Researcher: A single tryptophan sits in a loop at this site on the transcriptional repressor AcnR, and a two-helix minibinder is modelled against it.

The target sequence is: MSSPTPERKGQRTRQRILSASRRVFAEVGYEKATIRGIAAAADVDKSSVIQYFGSKSNLFREAVSWTIPVEELTMPNPAETAENYLRGLLSGWAAEPNGPMAVLLRNSMTSEDALELLREQVTDHAVSSVAATIEQPDARLRAALLSAVLMGIASQRYLLQMPDLAAASDDEIVALMSPLLTALISGENA

The starting binder is: SIPESEIPKSEKELEVAIMAKIFELQSDSQNGGILSPEARRELAEEIAQLKRAYEESKAAEASQ

What are the comparisons based on?

Modeller: The structures and all effects on binding are computed, with no experimental measurement behind them. Each variant is compared with the baseline, the best design so far.

Researcher: What does K51I do? Binder K51, in the second helix, hydrogen-bonds to the backbone of target E71, E72 and T74 and lies against E72 and M75.

Modeller: It is computed to be strongly unfavorable, and no reliable pose emerges. Isoleucine has no amine to offer backbone carbonyls, so it probably removes an anchor.

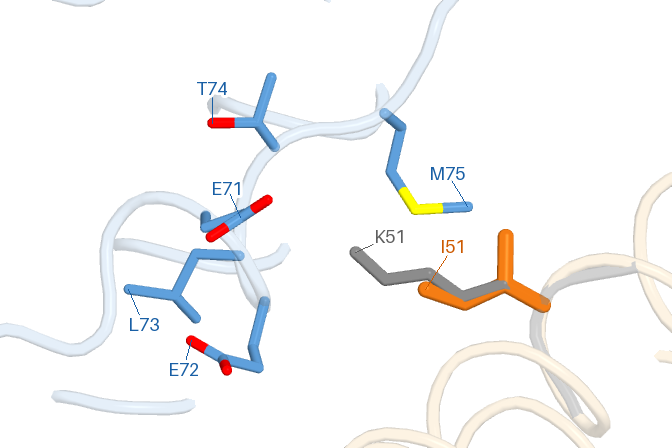
K51I near target E71 to M75, with the old side chain gray, the new one orange and target residues blue. In every panel, a dashed line is a polar contact in that particular model; the text follows the consensus of the predictions, so the two can differ.

Researcher: And N31L+I34T+K51L? Besides that lysine, it replaces binder N31, which hydrogen-bonds to target Q15 and R22, and loop residue I34, which rests on Q15.

Modeller: This variant is also computed to be very unfavorable, with its placement uncertain. Losing the lysine could be enough, but the substitutions cannot be separated.

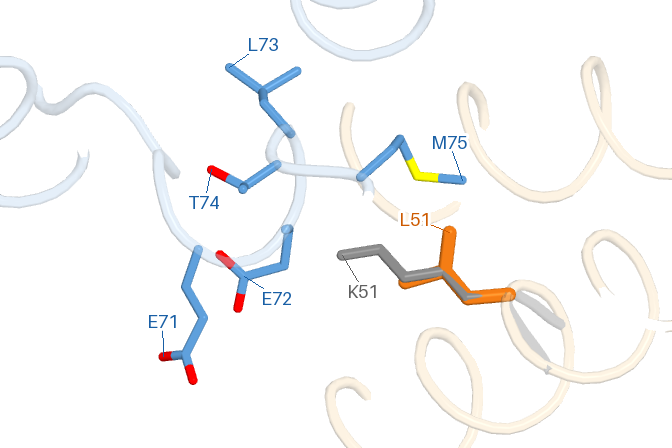
K51L with target E71, E72, T74 and M75.

Researcher: What about Q30H+G32R+E55Q? Binder Q30 contacts target W66 and P100, with a backbone hydrogen bond to R22. Binder G32 grazes target Q11, and binder E55 lies on target P76, near the like-charged E80.

Modeller: The combination is predicted to be highly unfavorable and gives no dependable pose. Any relief of charge repulsion may be outweighed by a poorly fitting histidine or the loss of a flexible loop glycine.

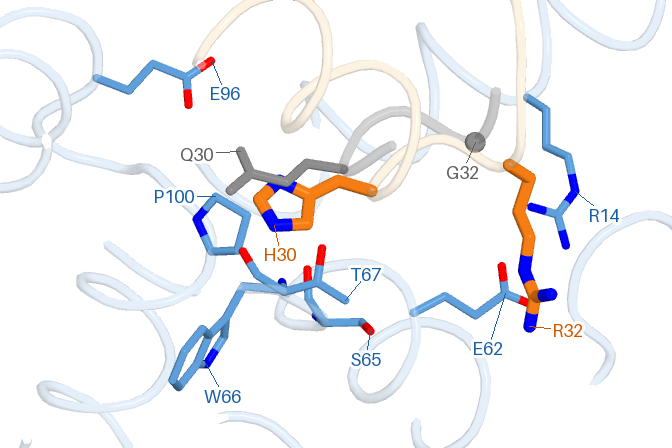
Q30H and G32R with target residues including R14, W66, T67 and P100.

Researcher: How does S29Y fare? Binder S29, in the first helix, hardly reaches target T67.

Modeller: It is computed to be favorable and becomes the baseline. The tyrosine packs against T67, plausibly covering surface that serine is too small to reach. The gain comes despite binder N31 losing its backbone hydrogen bond to target Q15, and binder K51 its packing on target E72.

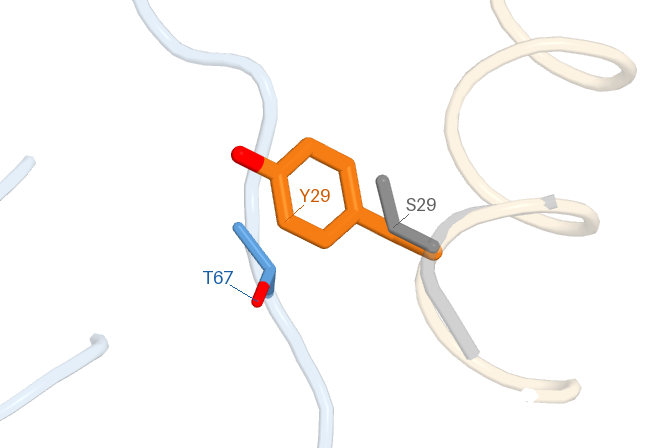
S29Y beside target T67.

Researcher: Consider M19H+I22F+Y54H. Binder M19 touches target N84, and binder I22 sits on target E72 and L73. Binder Y54 lies against target M75 and E80, hydrogen-bonding to the latter.

Modeller: Together they are computed to be markedly unfavorable, without a trustworthy pose. Packing surfaces on both helices change shape at once, so the cause is unresolved.

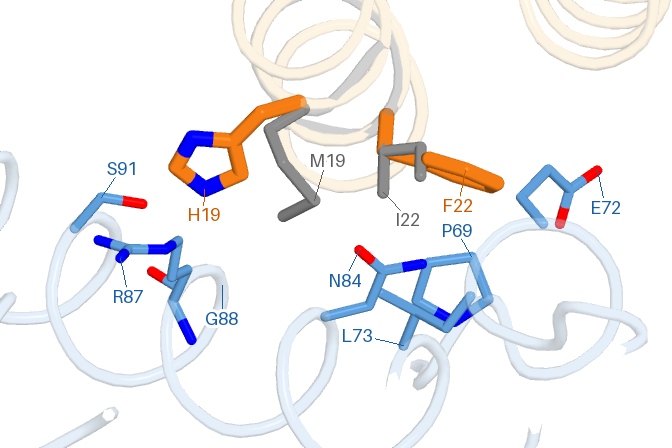
I22F and M19H with target residues including E72, L73, N84 and R87.

Researcher: What happens with Q30N, which shortens the binder glutamine lying against target W66 and P100?

Modeller: The computed effect is favorable, and it is carried forward. Asparagine keeps that packing and the backbone hydrogen bond to target R22, while adding a hydrogen bond to the backbone of target T67. The shorter side chain seems to position its amide better.

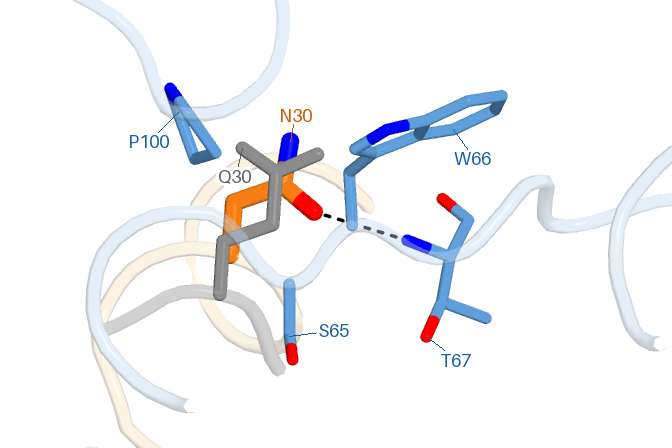
Q30N among target S65, W66, T67 and P100.

Researcher: And I22L+I34F+I47S? These binder isoleucines rest on target E72 and L73, on Q15, and on E72, respectively.

Modeller: That set is computed to be deeply unfavorable, and the binder has no clear placement. Serine removes nonpolar bulk while the others alter shape, so disrupted packing is plausible, though no single substitution can be blamed.

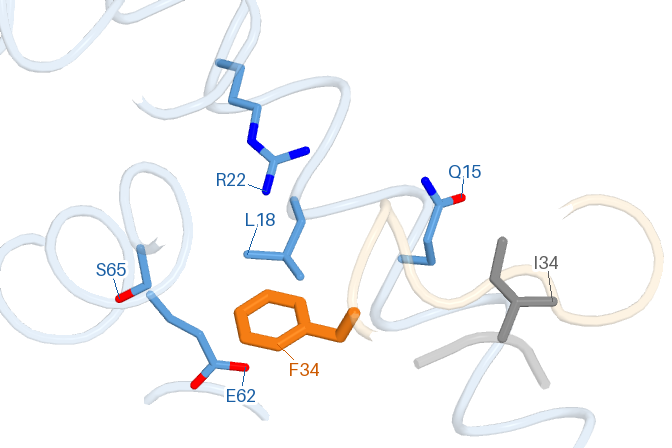
I34F near target Q15, L18, R22, E62 and S65.

Researcher: What about E15R? Binder E15 has no stable contact in the baseline, though it lies near target E83 in the starting design.

Modeller: The reversal is computed to be favorable and joins the baseline. Arginine forms a salt bridge with target E83, apparently turning a possible repulsion into an attraction.

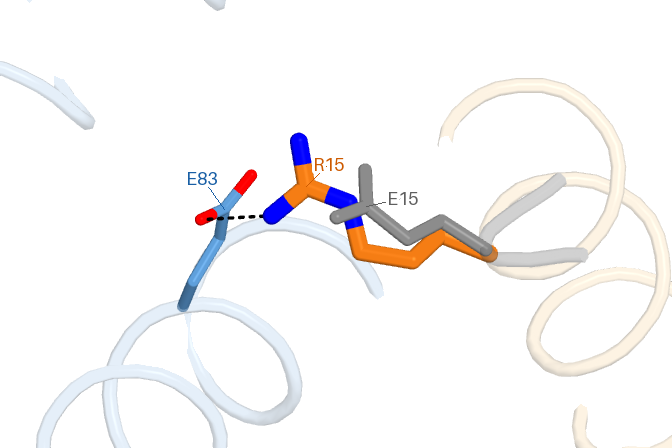
E15R beside target E83.

Researcher: How about K58Q? Binder K58, late in the second helix, forms a salt bridge with target E80.

Modeller: It is computed to be sharply unfavorable. Glutamine makes no lasting contact, and binder F23 moves from target A95 to G88 and S91. Binder E55 no longer sits close to target E80, but that does not compensate. The lost salt bridge is the likely cause.

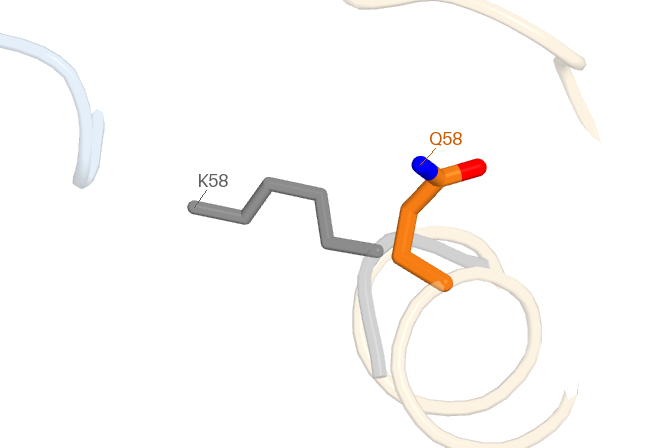
K58Q, with no target residue close enough to draw.

Researcher: What does S27K do? Binder S27, in the first helix, only brushes target E96.

Modeller: The result is computed to be very unfavorable, with no convincing pose. The contacts do not explain it. Lysine may be too large here, even with an acidic neighbor.

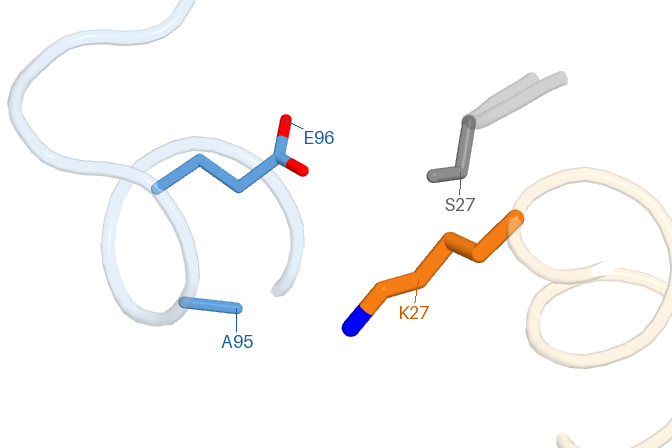
S27K near target A95 and E96.

Researcher: And N31A? Binder N31, at the end of the first helix, hydrogen-bonds to target Q15 and R22 and packs against Q15.

Modeller: On its own it is computed to be strongly unfavorable, leaving the pose in doubt. Alanine cannot make side-chain hydrogen bonds, which suggests the amide helps secure this end of the binder.

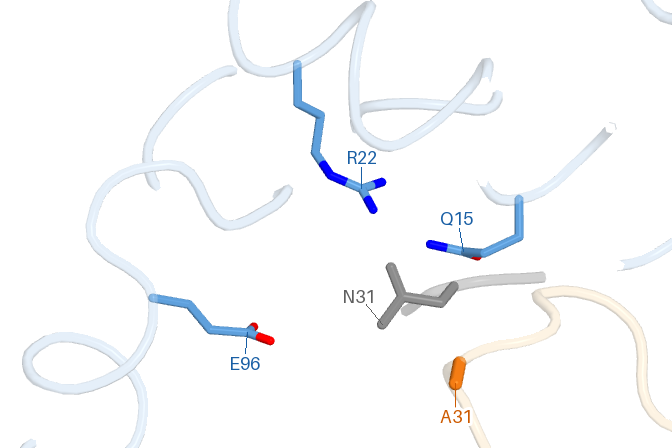
N31A with target Q15, R22 and E96.

Researcher: Consider I2L+K12P+A44K. Binder I2 and K12 have no consistent target contact, and A44, in the second helix, just grazes target E72.

Modeller: This variant is computed to be favorable, so all three enter the baseline. Binder L2 and P12 remain off the interface, while K44 packs against target E72. Binder M19 regains target R87, binder N30 gains a hydrogen bond to target E96, and binder Q26 loses its packing on target P69. Lysine may suit the acidic surroundings, and proline may steady the start of the first helix, but neither effect is isolated.

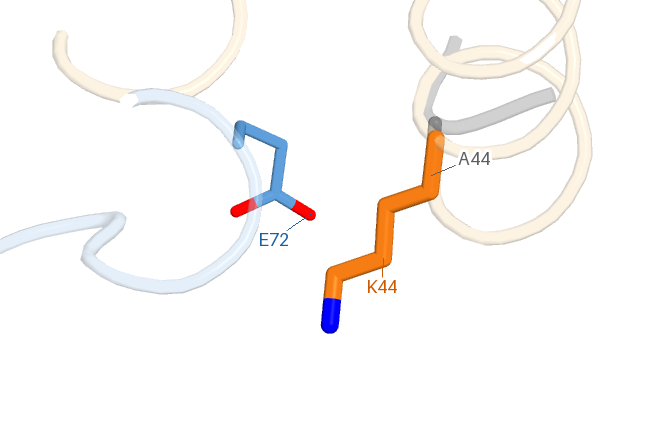
A44K beside target E72.

Researcher: What about M19K+N31F+E55F? Binder M19 lies on target N84 and R87, binder N31 holds target Q15 and R22, and binder E55 touches target P76 near E80.

Modeller: The computed change is heavily unfavorable, and the pose shifts. Binder K19 forms a salt bridge with target E83 but approaches the positive R87. Binder F31 lies against target G92, E96, G99 and P100, while binder F55 still touches P76. Binder R15 and Q26 lose hydrogen bonds to target N84 and the T67 backbone. The new contacts apparently cannot replace the polar ones lost.

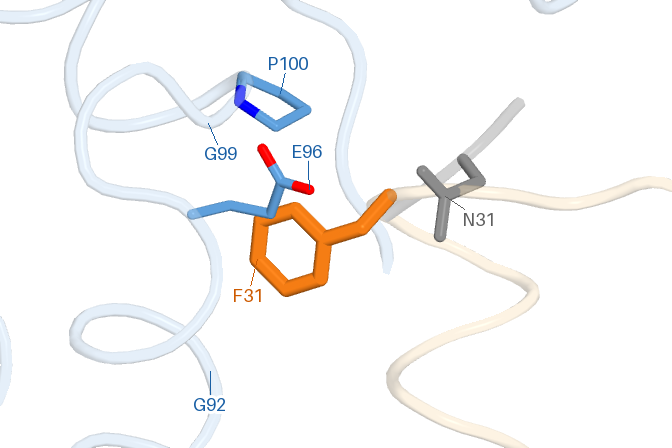
N31F with target G92, E96, G99 and P100.

Researcher: And L25R+Q26R+E55R? Binder L25 packs against target P69 and E72, binder Q26 hydrogen-bonds to the backbone of target T67, and binder E55 again sits by target P76 and E80.

Modeller: These are computed to be severely unfavorable, and no reliable pose remains. Adjacent arginines might crowd the target's loop despite the acidic residues nearby, though their individual effects are unknown.

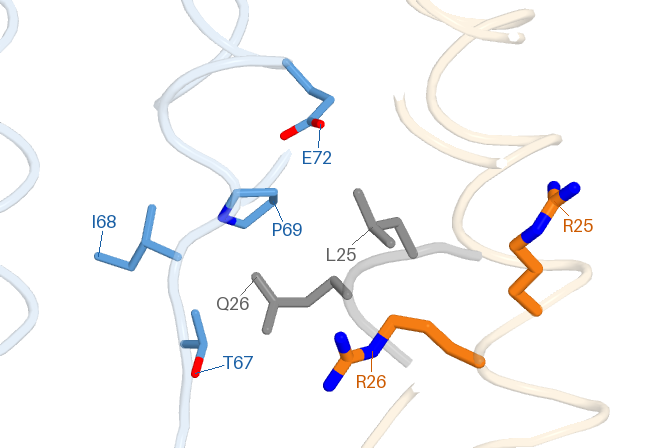
Q26R and L25R with target T67, I68, P69 and E72.

Researcher: What does S10T do? Binder S10 lies in the loop before the first helix, without any steady target contact.

Modeller: It is computed to be neutral, so the baseline stands. Threonine also stays off the interface, and binder Y29 loses its contact with target P69 at no evident cost.

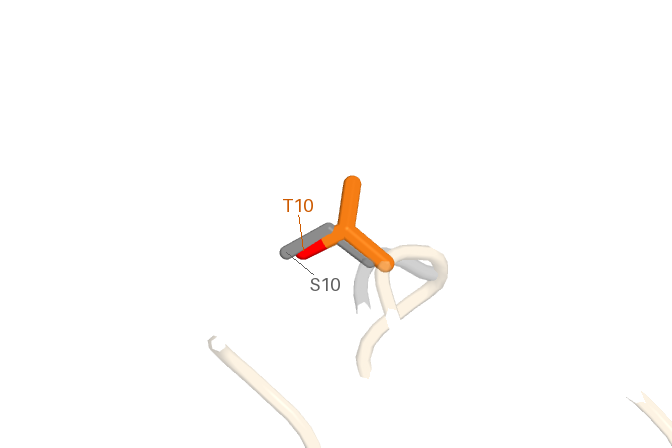
S10T, with no target residue close enough to draw.

Researcher: And A60E? Binder A60, in the second helix, also has no regular contact with the target.

Modeller: The computed effect is negligible, and the substitution is not kept. Glutamate finds no partner either, probably because it is too far from the interface.

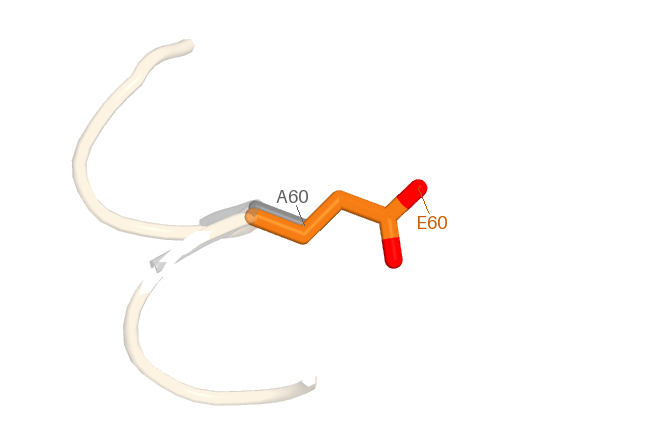
A60E, with no target residue close enough to draw.

Researcher: Which design comes out best overall?

Modeller: The one carrying I2L+K12P+E15R+S29Y+Q30N+A44K. Its predicted binding is far better than the start's, and its interface is modelled with confidence.

Its sequence is: SLPESEIPKSEPELRVAIMAKIFELQSDYNNGGILSPEARRELKEEIAQLKRAYEESKAAEASQ

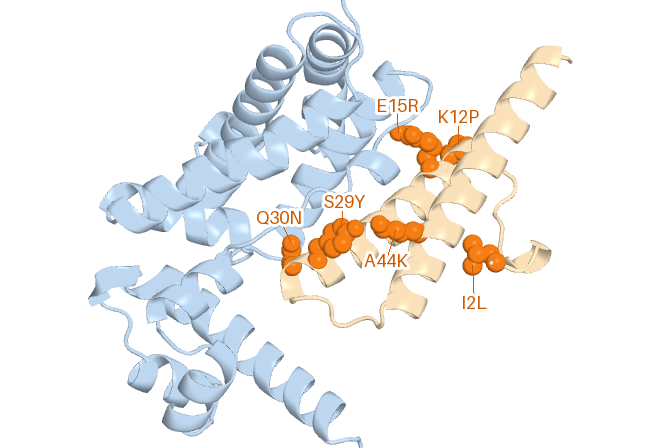
The final complex, with the target pale blue, the binder pale orange and side chains that differ from the start as orange spheres.

Researcher: What does this target want from a binder?

Modeller: The predictions favor positive side chains at specific places along its acidic surface: binder R15 for target E83, K58 for target E80, and K51 for the backbone of target E71, E72 and T74. They also favor short amides at binder positions 30 and 31. In the final model, N30 reaches target R22, E96 and P100, while N31 holds Q15 and R22. A tyrosine at binder position 29 covers target T67 and P69.

Binder M19, I22, F23, L25, I34, I47 and Y54 supply largely nonpolar packing, and Q26 bonds to the target's loop backbone, although none is varied alone. The predictions argue against removing the charge at binder position 51 or 58, stripping the amide from 31, or placing lysine at 27 merely because a target glutamate is nearby.